Mutations in a nanobody modelled against a Lactobacillales serine O-acetyltransferase

The site on this serine O-acetyltransferase posed a problem of mixed chemistry. Its loops placed aliphatic side chains and exposed backbone beside amides and charges of both signs, so a binder had to cover nonpolar surface without stranding polar groups. All structures and outcomes described here were computed, and none was confirmed by experiment.

Target sequence: MKIPFFRHVLYISSKILNLLLIKFGLNTDIPASVRIGKNVNFQHPFGIVIHPNVVIGENAVIRQQVTIGGKAVGRTEQIPKIGSNVEIGAGAKIIGDILIGDNVIIGANSVVTKNVKDNDIVAGVPAKSLKK

Starting nanobody sequence: QVQLVESGGGLVQAGDSLRLACAASGITFSNYVMGWFRQAPGKEREYIARISPIGDRTYYADSVKGRYTISRDNAKNTAYLQMNSLKPEDTANYYCAAILVLPAGRLPPPPVYWGQGTQVTVSS

Predicted complex (target, then binder):
């Protein structure tokens, strides 16, 4: 067995085991294709669901029971993009073709379906800016 | 009843320092991000600083970065804003807010509580 082939099998096996442990142990679905920046913190990573095409910037904090999901509109799948230094409170739902800017706070149990500007704080159902 | 009470505002000269406090009651303080906002007359409210529930992460708006320091004392249910090198542009009503990020219990609390504000006036 060649060294590169054996390392690939070990890598793939480890990836599968991690997916199974996360998905069934924590009820959390974070596909490997999600693009996650450096130093992202999944605090209490229970019940987290993230769409495979989501992009998350650096230093984000994602708390339990957060959903970051796409929305199908006709032939188009709408996918959130999350900036850097974002704090996403427990139970928040971020849905659709929206941009969450840098340094944003999303309060617990908020439903975010519209763009959020950099340096904003939003909360509620539907989420609204706290700057006003 | 939940209360956020700001204190420490006043009239100071440019270059002076002030320390604002935001005392919270009626909440589980450690479940909240604490934020400071300010609003000058005729302007939109500006989000200027925040601190994570345990105090390990902070954010500052560019307008105050390097001059302001946010902190919290969870034993006293109080957040603080140390404001140094004050400028006339810093004149505003300063508000604290508690933003829920870690819900607890069986009934969801409101996502946000606001203080009533404390005035800071910086003369040249």

Residues were numbered sequentially along each chain, not by an antibody scheme. In the starting model, the binder's CDR3 formed backbone hydrogen bonds with target A90 and A108, CDR2 reached target V61, N103 and I105, and framework aromatics lay against target I121, L130 and K131. Each round mutated the best binder so far, termed the incumbent, and was judged against it.

Round 1. The variant with P to E at position 53 and R to L at position 57, both in CDR2, had far lower predicted affinity than the incumbent. Binder P53 had grazed target R63, and binder R57 had rested against target V61. The variant could not be docked reliably, so neither new contacts nor the share of each mutation could be established.

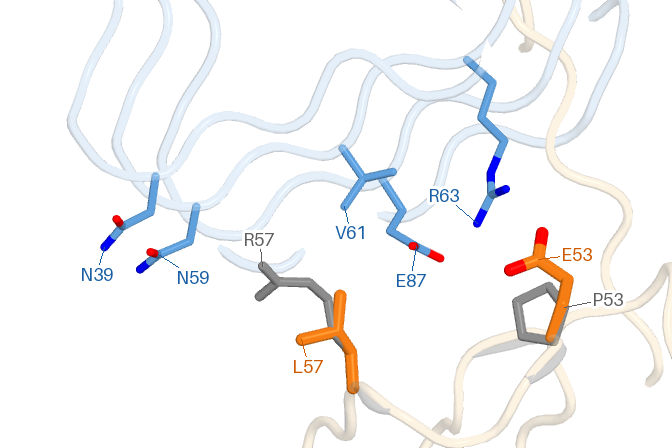
P to E at position 53 and R to L at position 57, overlaid on the earlier pose near target V61, R63 and E87, with old side chains gray, new ones orange and target residues blue. In every panel, a dashed line is a polar contact in that particular model; the text follows the consensus of the predictions, so the two can differ.

Round 2. With L to F at position 100, in CDR3, predicted binding went down. Like the leucine, the phenylalanine lay against target A108 and formed a backbone hydrogen bond with it. The contacts did not explain the loss, although the larger, stiffer ring may have fitted less well.

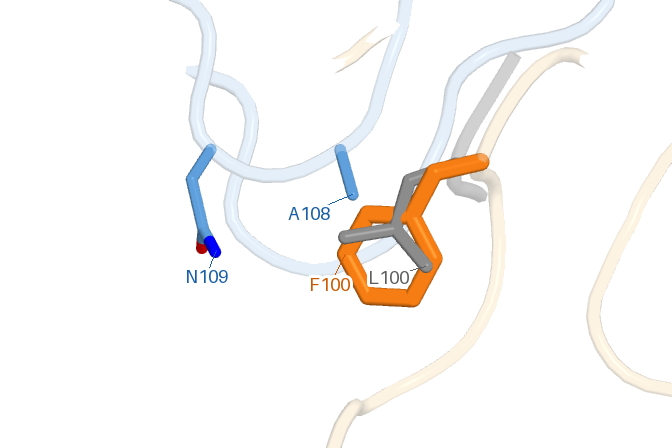
L to F at position 100, beside target A108 and N109.

Round 3. The variant with L to G at position 107, in CDR3, gained predicted affinity and became the incumbent. The leucine had made no persistent contact, and the glycine only brushed target N109. Elsewhere, binder P109 settled against target N109 and G124, and framework R45 gained a hydrogen bond to the backbone of target L130. Glycine's conformational freedom may have let the loop seat differently.

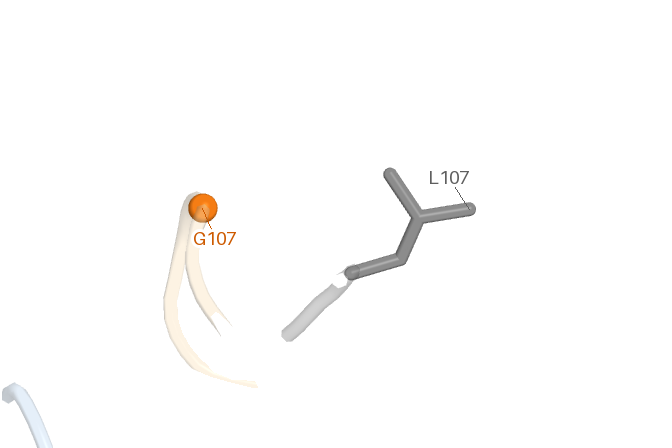
L to G at position 107, with the old binder overlaid on the new pose and no target residue near enough to be drawn.

Round 4. After L to F at position 102 and P to N at position 103, both in CDR3, predicted affinity diminished. Binder L102 had lain against target R63, and the phenylalanine spread to H44 and Q64 as well. Position 103 remained peripheral, while binder P109 lost its contacts and binder R57 met target N59. Wider coverage at position 102 thus came with no net benefit, though the two mutations could not be judged separately.

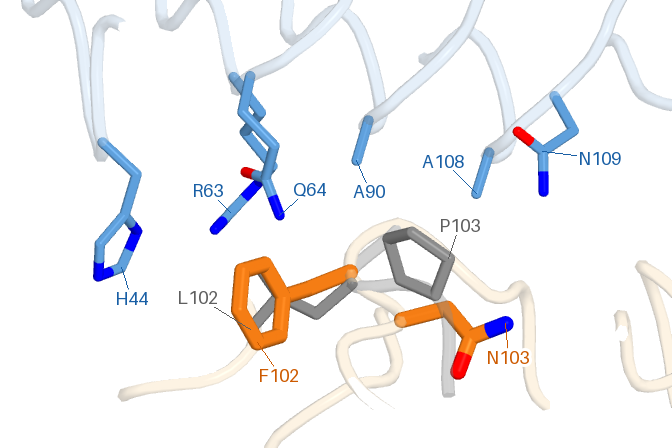
L to F at position 102 and P to N at position 103, near target H44, R63, Q64 and A90.

Round 5. The variant with P to A at position 53 and L to E at position 102 had higher predicted affinity, and both mutations were carried forward. Where the leucine had merely leaned on target R63, the glutamate formed a salt bridge with it and a hydrogen bond to target Q64. This pairing was the likelier source of the gain, since binder A53 only skimmed R63, but neither mutation was tested alone. Binder P111 gained contact with target A123, while the P109 contacts disappeared and so seemed dispensable.

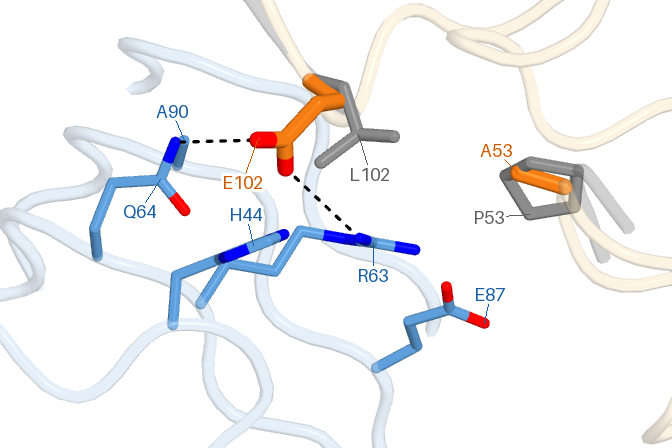
P to A at position 53 and L to E at position 102, near target R63, Q64 and E87.

Round 6. With L to D at position 100 and V to I at position 101, both in CDR3, modelled binding fell. Their backbone hydrogen bonds to target A108 and A90 survived, but the aspartate lost the leucine's packing against A108. The isoleucine kept the valine's contacts with target R63 and G89 and added E87. Replacing nonpolar contact with a short, charged side chain plausibly caused the decline, although the isoleucine could have contributed.

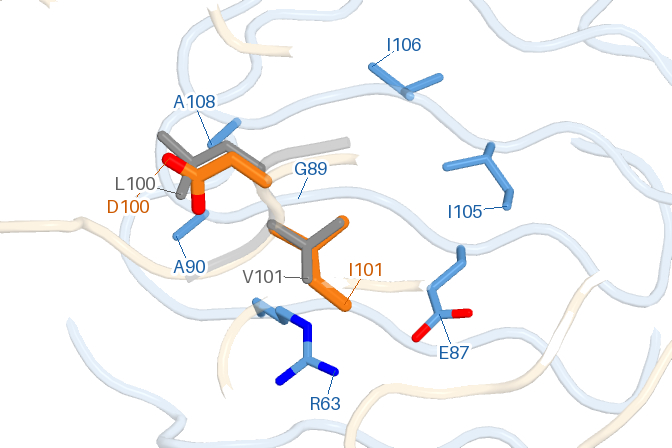
L to D at position 100 and V to I at position 101, near target R63, E87, A90 and A108.

Round 7. The variant with V to T at position 33, in CDR1, and I to G at position 99, in CDR3, lost much of its predicted affinity. No credible complex emerged. Binder V33 had made only glancing contact with target E87, whereas binder I99 had nestled against target I121 and L130. Removing that hydrophobic side chain was the more obvious suspect, but the pair did not isolate it.

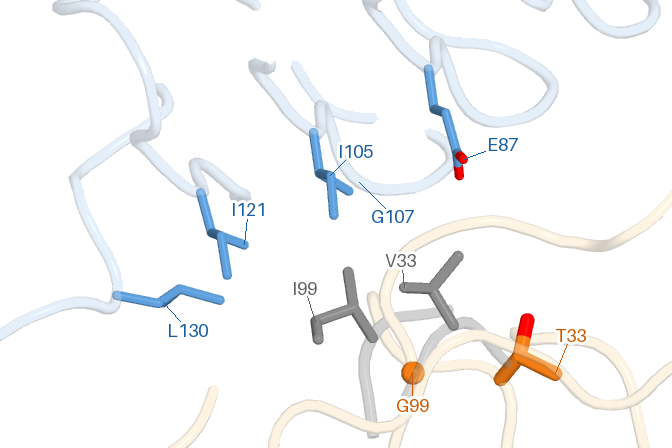
V to T at position 33 and I to G at position 99, near target E87, I121 and L130.

Round 8. After E to W at position 102, predicted affinity diminished sharply. The tryptophan lay against target H44 and replaced neither the salt bridge to R63 nor the hydrogen bond to Q64. Framework F37 and W114 also lost contact with target L130, suggesting that the bulky ring had disturbed the wider interface.

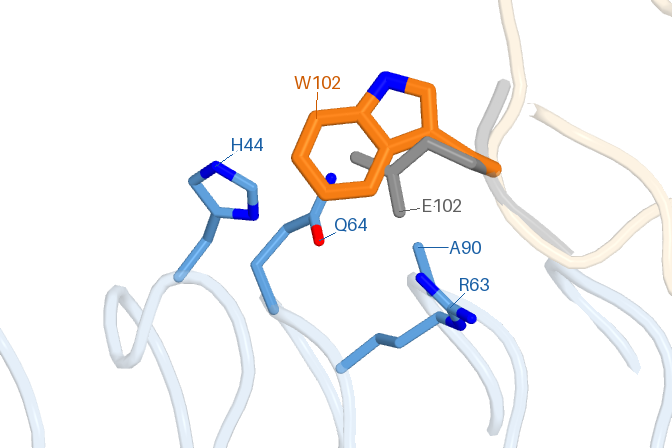
E to W at position 102, near target H44, R63 and Q64.

Round 9. The variant with G to D at position 55, in CDR2, had higher predicted affinity and replaced the incumbent. Neither residue made lasting contact with the target, but nearby binder S52 gained a hydrogen bond to target E87. The benefit therefore appeared indirect, perhaps arising from a loop conformation that presented the serine hydroxyl to the carboxylate.

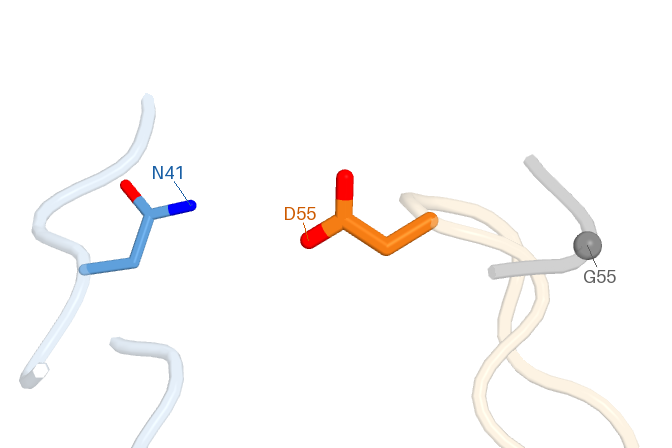
G to D at position 55, near target N41, with the old binder overlaid on the new pose.

Round 10. With L to F at position 100, now on the updated incumbent, predicted binding dropped steeply. The residue again kept its packing and backbone hydrogen bond with target A108, but this time binder P103 lost contact with that alanine. Together with the earlier results, this suggested that the position needed a nonpolar side chain no bulkier than leucine.

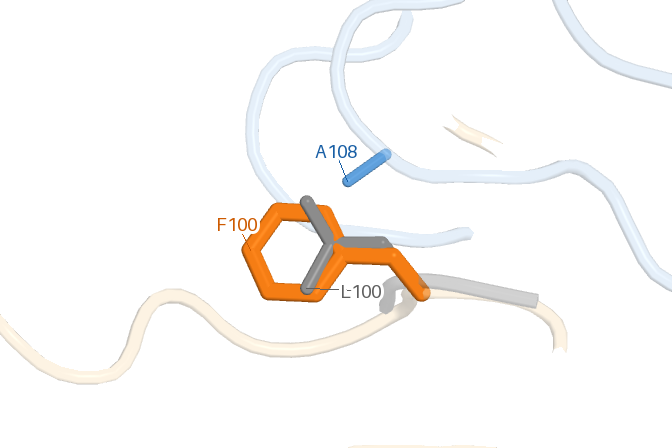
L to F at position 100, beside target A108.

Round 11. The variant with E to R at position 102 lost predicted affinity. The arginine still lay along target R63, but like charges now stood close together, and both the salt bridge and the hydrogen bond to target Q64 were gone. This supported a role for the glutamate's charge. Tryptophan had cost more, however, so shape probably mattered too.

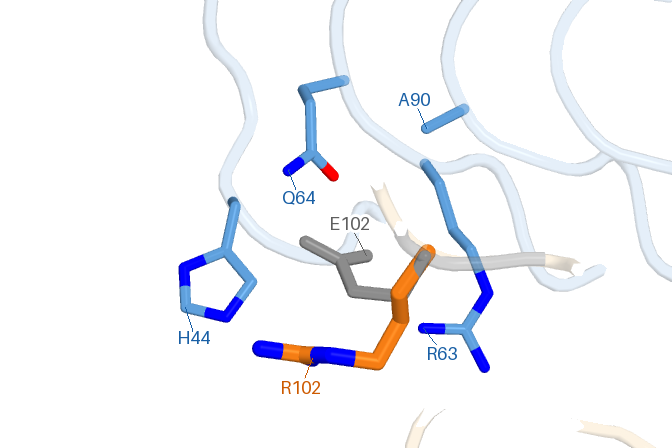
E to R at position 102, near target R63 and Q64.

Round 12. After P to Y at position 103, predicted affinity was roughly retained, and the incumbent stayed. The proline's contacts with target A90 and A108 gave way to a hydrogen bond from the binder's backbone to target Q64. The polar gain may have offset the lost packing.

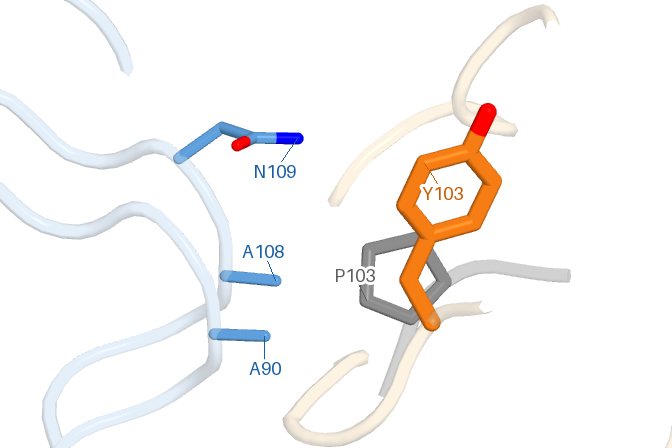
P to Y at position 103, near target A90, A108 and N109.

Round 13. The variant with I to H at position 99 had far lower predicted affinity. Its placement on the target was too uncertain for contacts to be assigned. A flat, polar imidazole was presumably a poor substitute for isoleucine against target I121 and L130. This single mutation showed that position 99 was sensitive, consistent with the earlier loss involving glycine.

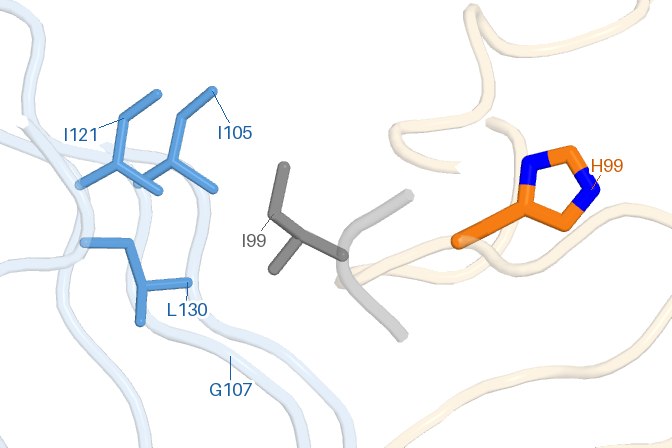
I to H at position 99, near target I105, I121 and L130.

Round 14. With P to D at position 111, in CDR3, computed binding weakened. The aspartate still touched target A123, as the proline had, and binder R57 gained contact with target N59. The contacts offered no clear cause, though a carboxylate beside a methyl group or a loss of loop rigidity could have been unfavorable.

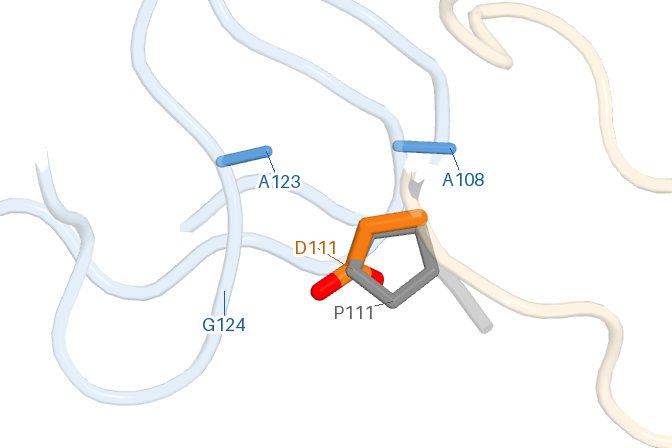
P to D at position 111, near target A108, A123 and G124.

Round 15. The variant with I to Y at position 54, in CDR2, kept about the same predicted affinity and was not carried forward. The isoleucine had contacted target Q43 and R63. The tyrosine kept Q43, left R63, reached V61 and N41, and hydrogen-bonded to the latter. This part of the site appeared to accept either set of contacts.

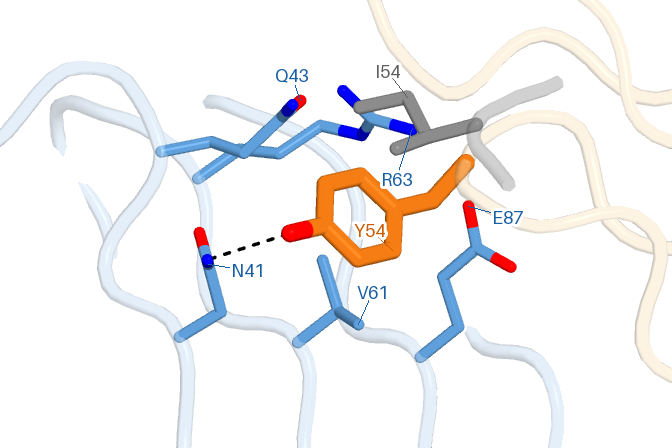
I to Y at position 54, near target N41, Q43, V61 and R63.

Round 16. After S to K at position 52 and D to N at position 55, both in CDR2, predicted affinity diminished greatly. The modelling gave no dependable binding mode. The pair removed both the serine that had hydrogen-bonded to target E87 and the non-contacting aspartate that had brought that bond about. Lysine complemented E87 in charge but may have been too long, and the two effects could not be separated.

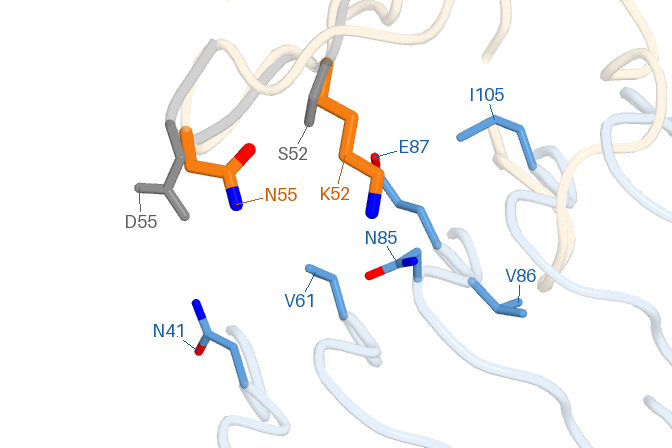
S to K at position 52 and D to N at position 55, overlaid on the earlier pose near target N41, N85 and E87.

Round 17. The variant with P to L at position 111 had lower predicted affinity. The leucine kept the proline's contact with target A123 and added A108 and G124, while binder R57 again met target N59. Because charged and hydrophobic replacements had both fared worse, proline's value more likely lay in constraining CDR3 than in the surface it covered.

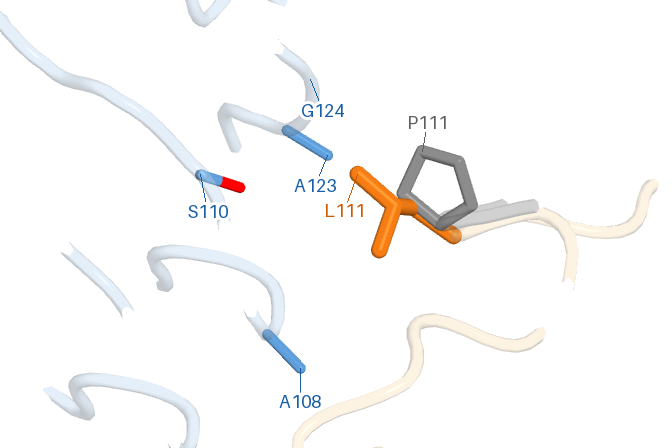
P to L at position 111, near target A108, A123 and G124.

The best design overall was the incumbent from round 9, which combined P to A at position 53, G to D at position 55, L to E at position 102 and L to G at position 107. Its interface was modelled with confidence, and its predicted binding was far better than that of the starting nanobody.

Final nanobody sequence: QVQLVESGGGLVQAGDSLRLACAASGITFSNYVMGWFRQAPGKEREYIARISAIDDRTYYADSVKGRYTISRDNAKNTAYLQMNSLKPEDTANYYCAAILVEPAGRGPPPPVYWGQGTQVTVSS

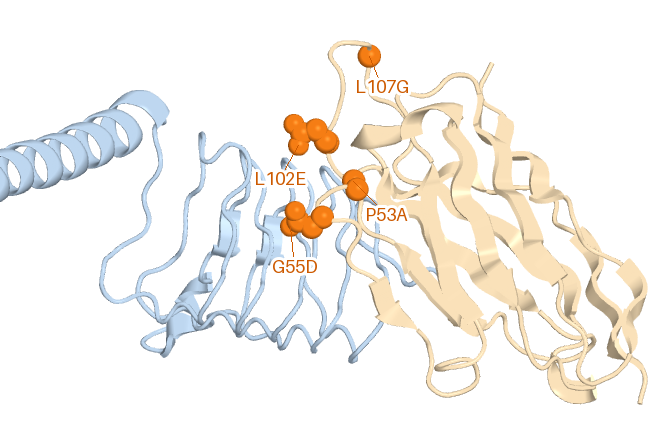
The whole final complex, with the target pale blue, the binder pale orange and side chains that differ from the start shown as orange spheres.

The predictions favored a binder whose CDR3 matched the site's chemistry residue by residue. They called for isoleucine at position 99 against target I121 and L130, leucine at 100 beside target A108, and glutamate at 102 to engage target R63 and Q64, with the backbones of binder L100 and V101 bonded to target A108 and A90. In the final model, framework F37, R45, Y47 and W114 covered the target's I121, L130 and K131 patch, and binder S52 supplied a hydroxyl to target E87. Glycine at 107, aspartate at 55 and proline at 111 were also favored, apparently for their effects on loop shape, while positions 54 and 103 tolerated tyrosine without benefit. The predictions disfavored a polar ring at 99, aromatic bulk at 100 or 102, positive charge facing target R63, and replacement of binder P111, even by a residue that touched more of the target.